Target, a peptidase S1 domain-containing protein from unclassified Acidobacteriota: MFHRISTLTKFLAALSFLLGMQPAIAQTANQVTQTPPVQLGTSGGNIHDASRRFCCSGTLGSLVTKGGVQYILSNNHVLADADAATVGDAISQPGLVDVGCNASLAQTVATFSEAIPLGNANVDAALAQVVVDQVDSSGAILEIGNPASTIAPDDGTAVGRQVAKSGRTTGLTCAAISSVSTNVKVQYQRGCGKGKKFVVSYANQVLINGSSFSAGGDSGSLIVTADTVQPIALLFAGSSTSTVGNRISDVTSALGINFVGPANATPTLKCPAPAAGAIAPTVPRAATSPASFTRAVAAKERHADRLMLDEAVLGVGVGVSSEDPSEAAVVIYLEEGRSHAPLPTDLDGVRTKIIRTDSFRAFGWNEPLQRSCTIQ

Starting binder, a 69-residue minibinder: LLEQMSPQALDLYFATIKYRYSVGWAYFNGEARGKADFFRRLADELVAQFLALSPKDQELVADALLARF

Backbone model:
């Protein structure tokens, strides 16, 4: 009894905003400085991604090739400072967040090379050319191993499929895909820490519901299928209850890249057993018929733009009915605490499903940590 | 610490980290008041998950969170 009261008090203190202002004293394996060659899935970012009081970092997600040259793949807002970076900028491991904003403690592993401008090609993606001998040329991702070079489909068969990522903040996590074909509005912020907010709209994204799959700083992680280790999405945003990834096929097409890895990966990752009440990953993905999915996608395409004129509608996509896993549904992501017009329960004979959450955000998930951003 | 946790304990650890950052984002952007009930419900879920853990896992989670924060 006493030990439970004491541990509960510690846990409640950890939930408190006041204790969240105390300095962190421990780093995860994804956050520490590695001895080169470094693995992917670890902390990284642009050396200039800082302001007077803050520095910002994300995840060095994966290794790719373009024209026979190896690059780190991550987000535009991680490597390219949301379109503000200069080609040639140093990309470090770890990111500035994980060395107290002290650039002299961060080691250069790549140079910023190319980004898709935000709002273009439906992706938040960028490349940094690897510095010789600085990055594990096999493409190994910490805690995942080597992903396959072949990508997985993100059609209706992906709903309910178990996926994994390794990222700077939450390390290895696993969850089931909750919706695909999902249009979303994503908030961005200019600069690191403070700046103008702006919104970018994305179509046909991959969403993973649940609060534990990602947190700020996991941006840039490669999302892979847990069983075959195939790339399926690029993590770039989320809400308190959801994670958003770019379709990996959009990323590869926009950048002209191929993943470094074996044709058939041997999974070494071990997803934890689901928590009590977790989604059963294999049964739901087998249940949605191609015809039901096709009707739901068509209904979503006909109605999504109109629905998203309402500021409370954060996204519209395609998932499965909670009551009938063989039935696809149009999923409406709705902002908690914002008034809205009545929402339809049916679109063109396809049921709707309401998921309440808060705003999807890209940059605001980085830790705003370093009151003592120290220049050395 | 993390490698000793059950899967349920690891899920709670990560969910608590995400909760803290989401509240911080809402506070930093002046959105916290409109979402107070939403964050209260999330916190209640986290507490319920904590109380369902074994005593060993409760200690591991609480210690890891305090060391992180």
């Amino acid at each position: 009894m006493f030990h439970r009261i004491s541990t509960l008090t510690k846990f409640l203190a950890a939930l408190s905003f006041l204790l969240g202002m105390q300095p962190a004293i421990a780093q995860t394996a994804n956050q520490v400085t590695q001895t080169p060659p470094v693995q992917l899935g670890t902390s990284g970012g642009n050396i200039h991604d800082a302001s007077r009081r803050f520095c910002c970092s994300g995840t060095l997600g994966s290794l790719v090739t373009k024209g026979g040259v190896q690059y780190i793949l991550s987000n535009n807002h991680v490597l390219a400072d949301a379109d503000a970076a200069t080609v040639g900028d140093a990309i470090s491991q770890p990111g500035l967040v994980d060395v107290g904003c002290n650039a002299s403690l961060a080691q250069t592993v790549a140079t910023f090379s190319e980004a898709i401008p935000l709002g273009n090609a439906n992706v938040d993606a960028a490349l940094a050319q690897v510095v010789v001998d600085q990055v594990d040329s096999s493409g190994a991702i910490l805690e995942i191993g080597n992903p396959a070079s072949t990508i997985a489909p993100d059609d209706g068969t992906a709903v309910g499929r178990q996926v994994a990522k390794s990222g700077r903040t939450t390390g290895l996590t696993c969850a089931a895909i909750s919706s695909v074909s999902t249009n979303v509005k994503v908030q961005y912020q200019r600069g690191c820490g403070k700046g103008k907010k702006f919104v970018v709209s994305y179509a046909n994204q991959v969403l993973i519901n649940g609060s534990s799959f990602s947190a700020g700083g996991d941006s840039g992680s490669l999302i892979v299928t847990a069983d075959t280790v195939q790339p399926i999405a690029l993590l770039f945003a989320g809400s308190s209850t959801s994670t958003v990834g770019n379709r990996i096929s959009d990323v590869t097409s926009a950048l002209g890249i191929n993943f470094v890895g074996p044709a058939n990966a041997t999974p070494t990752l071990k997803c934890p057993a689901p928590a009590a009440g977790a989604i059963a990953p294999t049964v739901p993905r087998a249940a949605t018929s191609p015809a039901s999915f096709t009707r739901a996608v068509a209904a979503k395409e006909r109605h999504a733009d109109r629905l998203m004129l309402d500021e409370a509608v954060l996204g519209v996509g395609v998932g499965v009915s909670s009551e009938d896993p063989s039935e696809a549904a149009v999923v409406i992501y709705l902002e908690e605490g914002r008034s809205h017009a009545p929402l339809p329960t049916d679109l063109d004979g396809v049921r709707t499903k309401i998921i309440r959450t808060d705003s999807f955000r890209a940059f605001g998930w980085n830790e705003p940590l370093q009151r003592s951003c120290t220049i050395q | 610490l993390l490698e000793q946790m059950s899967p349920q304990a690891l899920d709670l650890y990560f969910a608590t980290i995400k909760y803290r950052y989401s509240v911080g984002w809402a506070y930093f952007n002046g959105e916290a008041r409109g979402k107070a009930d939403f964050f209260r419900r999330l916190a209640d879920e986290l507490v319920a998950q904590f109380l369902a853990l074994s005593p060993k896992d409760q200690e591991l989670v609480a210690d890891a969170l305090l060391a992180r924060f």

The binder's three helices cover a mixed site. Its first helix runs along target loops around Thr170, Ser211 to Ala215, and Ser240. Its second faces charged target residues, including Lys197, Glu335, Glu336 and Asp358. All three also touch the target's largely hydrophobic N-terminal helix, around Phe11. Every structure and outcome described here is a computational prediction, and none comes from an experiment. The starting binder is the initial template, and each trial is compared with the best design up to that point.

The first trial, K18T in helix 1, underperforms in silico. The binder's Lys18 reaches in among the target's Ser211, Ser214, Ala215 and Ser240, and hydrogen-bonds to the backbone of Ser214, Ser239 and Ser242. With threonine, the binder has no reliably predicted placement. A lysine's ammonium group suits a cluster of backbone carbonyls, and threonine is probably too short to reach them. Lysine stays.

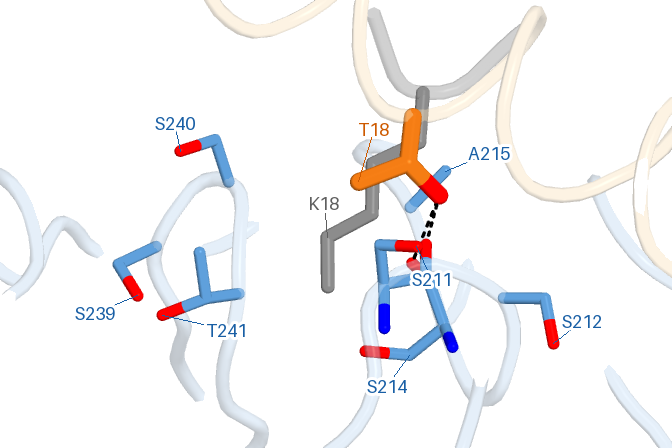
K18T, with the old side chain in gray, the new one in orange, and target residues including Ser211, Ser214 and Ser240 in blue. These views use one predicted model apiece and draw its polar contacts as dashes; the text goes by what most predictions agree on, which may be fewer bonds.

K35Y, in helix 2, outperforms the template in silico. The lysine forms a salt bridge with the target's Glu335 and rests against Asp358. Tyrosine gives up the charge pairing but hydrogen-bonds to Glu335, packs against both acids, and adds a hydrogen bond to the backbone of target Ser359. A broad ring with a polar tip seems to use this surface better than a flexible cation does. K35Y is carried forward.

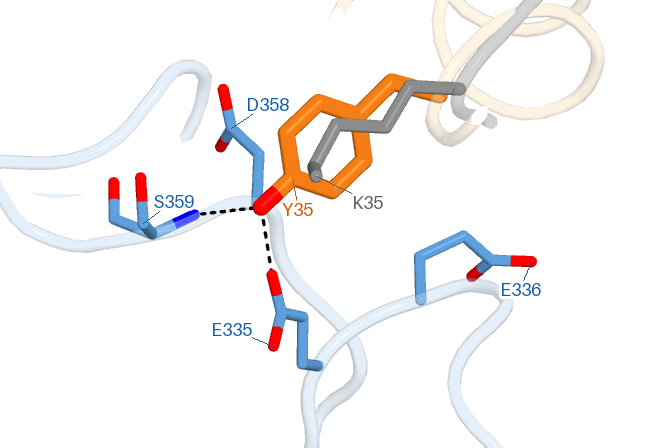
K35Y beside target Glu335, Asp358 and Ser359.

With E31T, also in helix 2, the design underperforms badly. The binder's Glu31 makes a salt bridge with target Lys197, and the threonine variant yields no trustworthy pose. Threonine is short and neutral, so the likely cost is that ion pair, although its branched side chain is also less comfortable in a helix. The template keeps its glutamate.

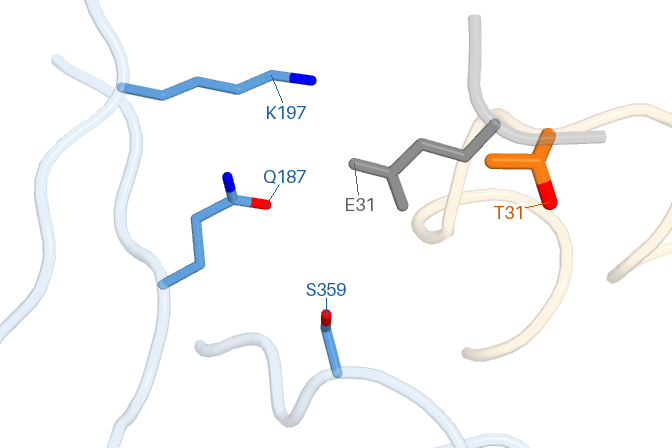
E31T with target Gln187, Lys197 and Ser359.

The next trial combines K18R and W25Y in helix 1, and falls far below the template. The binder's Lys18 holds its backbone hydrogen bonds and by now also touches target Phe363, while its Trp25 lies against target Arg361 and Trp365. The variant cannot be placed with confidence. Arginine preserves the charge, but its wide, flat end may not fit where lysine does, and tyrosine offers less surface than tryptophan. Either could be responsible, and neither is kept.

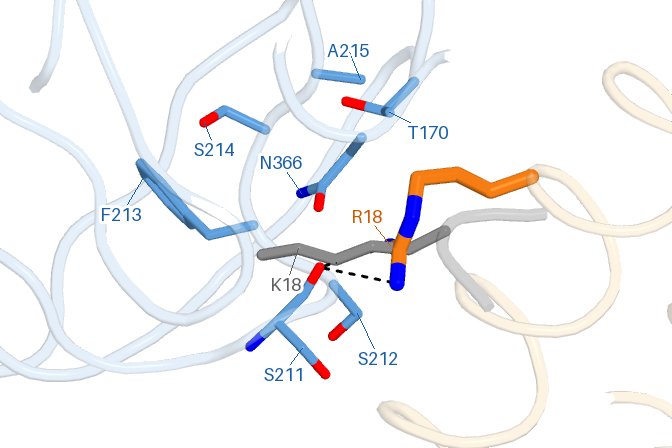
K18R among target residues including Ser211, Ser214 and Ala215.

L2R and R68F, at opposite ends of the binder, together outperform the template. Leu2, in the binder's opening loop, only grazes target Thr28, whereas arginine packs against it and hydrogen-bonds to the backbone of target Thr170. In helix 3, the binder's Arg68 sits close to the target's Arg168. Phenylalanine removes that like-charge pairing and settles against target Trp365. Both changes make chemical sense, but the trial cannot divide the credit. Both enter the template.

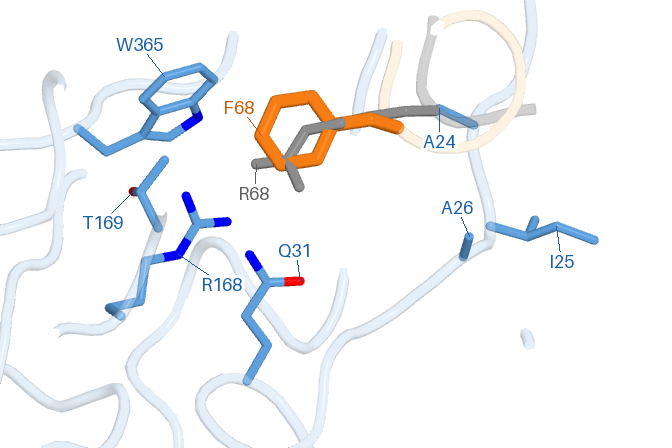
R68F with target residues including Arg168, Thr169 and Trp365.

F14R, in helix 1, also comes out ahead in silico. The phenylalanine lies on the target's Thr170, Thr173 and Ser212, a rather polar bed for an aromatic ring. Arginine keeps those contacts and adds hydrogen bonds to the backbone of target Thr170 and Leu172. These plausibly outweigh the losses nearby, where binder Lys18 drops a hydrogen bond to target Ser214 and binder Ser22 stops packing on target Ser240. Arg14 is retained.

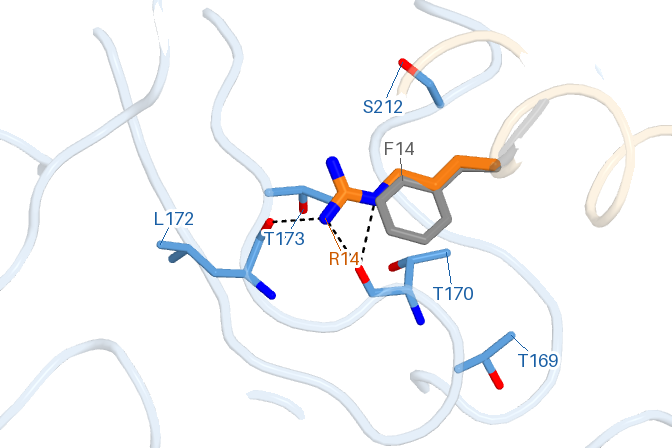
F14R against target Thr170, Leu172, Thr173 and Ser212.

Pairing K18I with Q58T underperforms by a wide margin. In the template, binder Lys18 hydrogen-bonds to the backbone of target Gly210, Ser214, Ser239 and Ser242, while Gln58, in the binder's helix 3, scarcely meets target Thr7. No dependable pose emerges for the variant. Isoleucine's side chain cannot donate hydrogen bonds, which makes K18I the likelier culprit, in keeping with the earlier substitutions there, though Q58T is not tested alone. The pair is dropped.

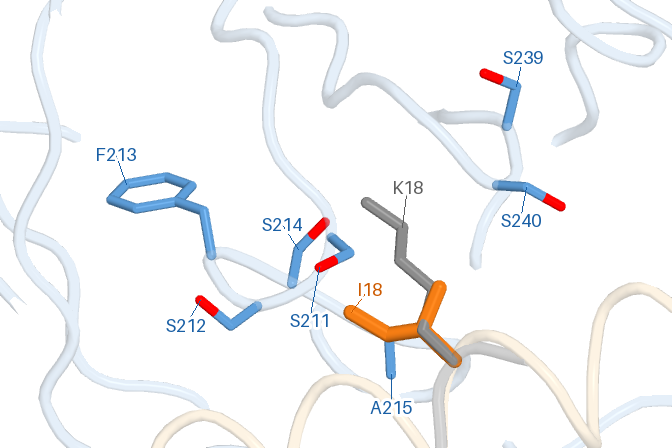
K18I, laid onto the template's pose, with target residues including Ser214, Ser239 and Ser240.

F50W, in helix 2, performs about level with the template. Tryptophan covers the same target residues as phenylalanine: Thr7, Leu8 and Phe11. This face of the target's helix appears to accept a larger aromatic ring without rewarding it. Phe50 remains.

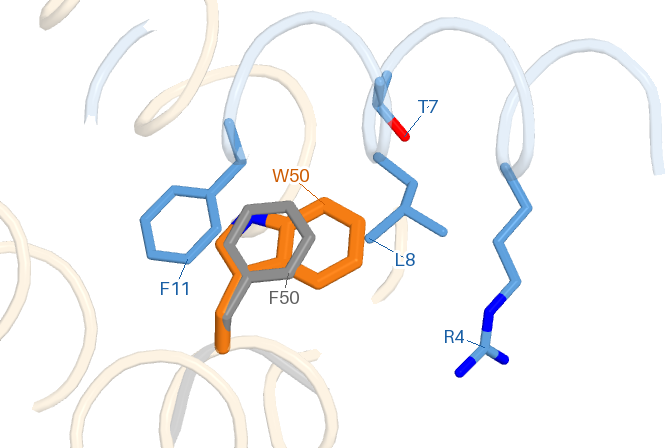
F50W on target Thr7, Leu8 and Phe11.

R20K, in helix 1, likewise makes little difference. Both side chains hydrogen-bond to the backbone of target Ala14 and Ser16 and pack on Ala14 and Leu15, although lysine loses the packing on Ser16 and Phe17. Either long, basic donor seems able to serve the carbonyls at the end of this target helix. The template keeps arginine.

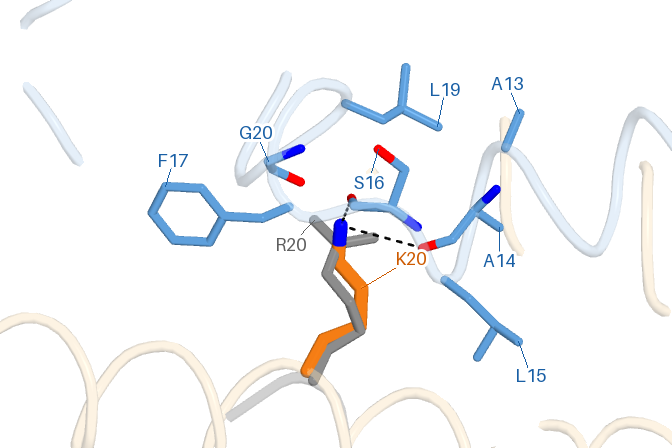
R20K beside target residues including Ala14, Leu15, Ser16 and Phe17.

V23D with L42F underperforms severely. Val23, in the binder's helix 1, packs on target Phe17, and Leu42, in its helix 2, only brushes target Ser240. The prediction finds no convincing arrangement for the variant. Aspartate puts a charge where there was a hydrophobic contact, and phenylalanine may crowd its surroundings, but their effects cannot be separated. Both are discarded.

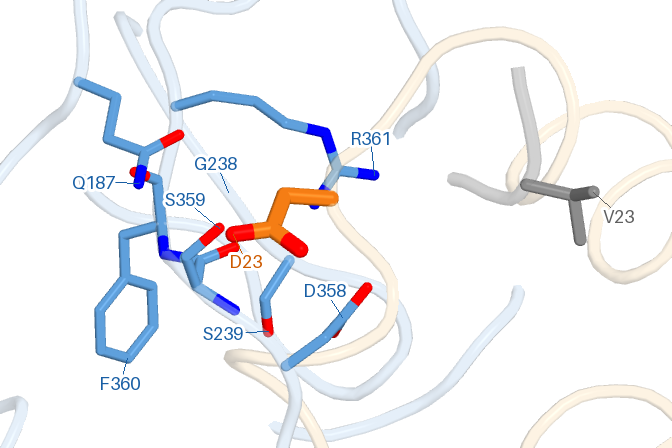
V23D, laid onto the template's pose, with target residues including Ser239, Asp358 and Arg361.

L12P and F50L together also do far worse in silico. The binder's Leu12 and Phe50 both pack on target Phe11, with Phe50 extending to target Thr7 and Leu8, and the variant has no well-defined pose. Proline could disrupt helix 1, so this trial says little about leucine at position 50 by itself. The template is unchanged.

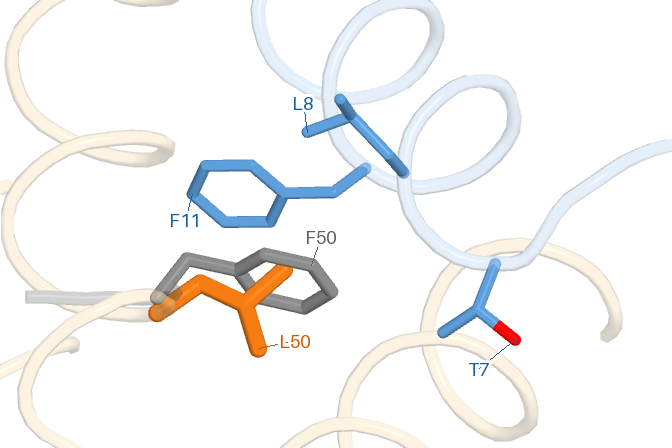
F50L, laid onto the template's pose, with target Thr7, Leu8 and Phe11.

A trial of S22D and L51V underperforms heavily. In helix 1, binder Ser22 hydrogen-bonds to target Ser240 and Arg361. Aspartate keeps the bond to Ser240 and forms a salt bridge with Arg361, which looks attractive in isolation. However, binder Lys18 loses its hydrogen bonds to the backbone of target Gly210 and Ser242, along with its contact with Phe363. In helix 2, shortening binder Leu51 to valine nearly removes its contact with target Leu8. These losses may outweigh the new ion pair, though the blame cannot be assigned to one substitution. Neither is adopted.

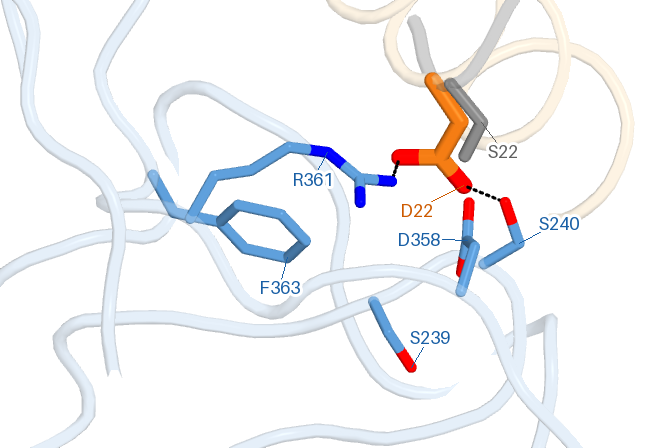
S22D with target residues including Ser240, Arg361 and Phe363.

G34K and A67R jointly outperform the template. Gly34, in the binder's helix 2, hardly reaches the target. Lysine packs on target Glu335 and Gly337 and forms a salt bridge with Glu335, despite the nearby positive charge of target Arg338. In helix 3, binder position 67 merely skims target Ala24 to Ala26 as either alanine or arginine. Binder Lys18 also regains a hydrogen bond to target Ser214. The contacts point toward G34K as the main contributor, without isolating it. Both substitutions are kept.

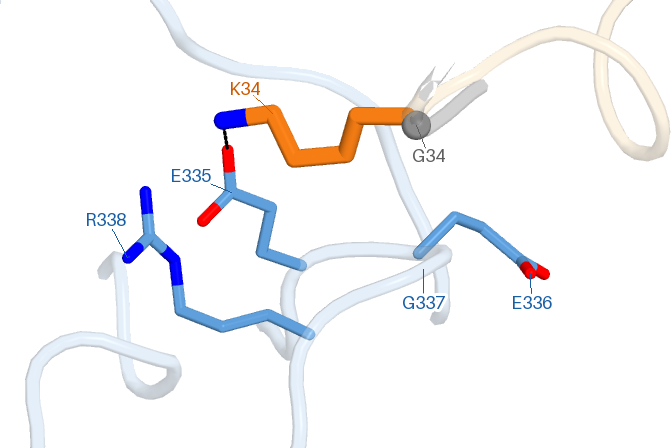
G34K beside target Glu335, Glu336, Gly337 and Arg338.

L42R with F50I, both in helix 2, underperforms in silico. Arginine, like the leucine it replaces, makes only glancing contact near target Ser240. Isoleucine holds no steady contact where phenylalanine covered target Thr7, Leu8 and Phe11. The binder shifts, and its Leu12 and Tyr19 come away from target Phe11 and Leu15, respectively. Losing the ring may loosen this whole hydrophobic patch, although L42R could contribute. The template stands.

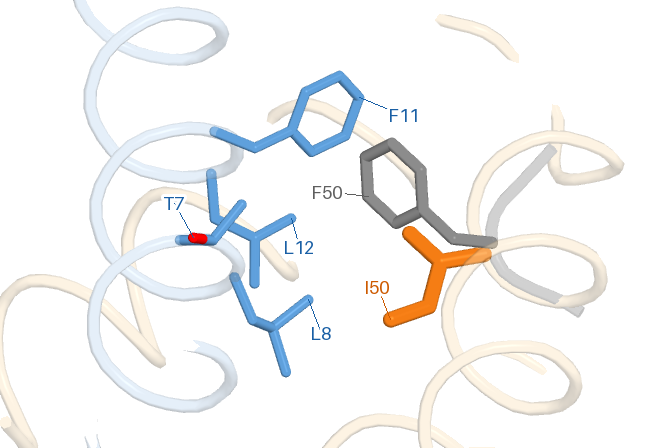
F50I with target Thr7, Leu8, Phe11 and Leu12.

The best design overall carries L2R, F14R, G34K, K35Y, A67R and R68F. It far outperforms the starting binder in silico, and its interface is predicted with confidence.

Its sequence: LREQMSPQALDLYRATIKYRYSVGWAYFNGEARKYADFFRRLADELVAQFLALSPKDQELVADALLRFF

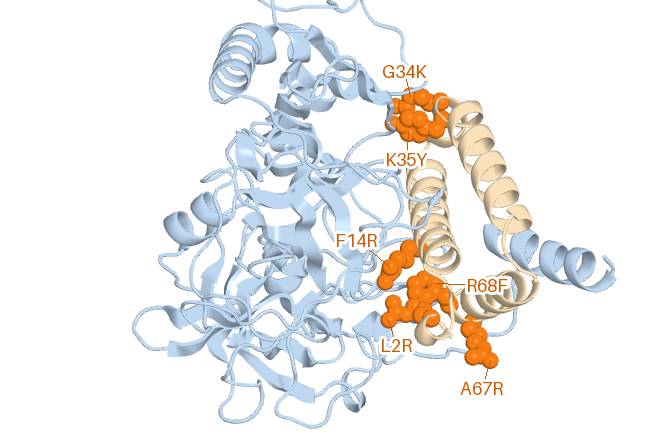
The whole final complex, with the target in pale blue, the binder in pale orange, and side chains that differ from the start as orange spheres.

Against this target, the predictions favor long hydrogen-bond donors in helix 1 that reach exposed target backbone: lysine at binder position 18, arginine at 14, and arginine or lysine at 20. On the charged surface they favor binder Glu31 opposite target Lys197, and binder Tyr35 beside target Glu335, probably helped by Lys34. The target's N-terminal helix appears to want hydrophobic cover, with an aromatic ring at binder position 50 supported by leucines at 12 and 51. Arg2 and Phe68 at the binder's ends are favored as a pair, the latter replacing a positive charge near target Arg168.

The predictions argue against replacing binder Lys18 or trading Glu31 for a short, neutral residue. More tentatively, since the evidence comes from paired substitutions, they disfavor proline within helix 1, aspartate at binder positions 22 or 23, and smaller side chains facing the target's hydrophobic helix.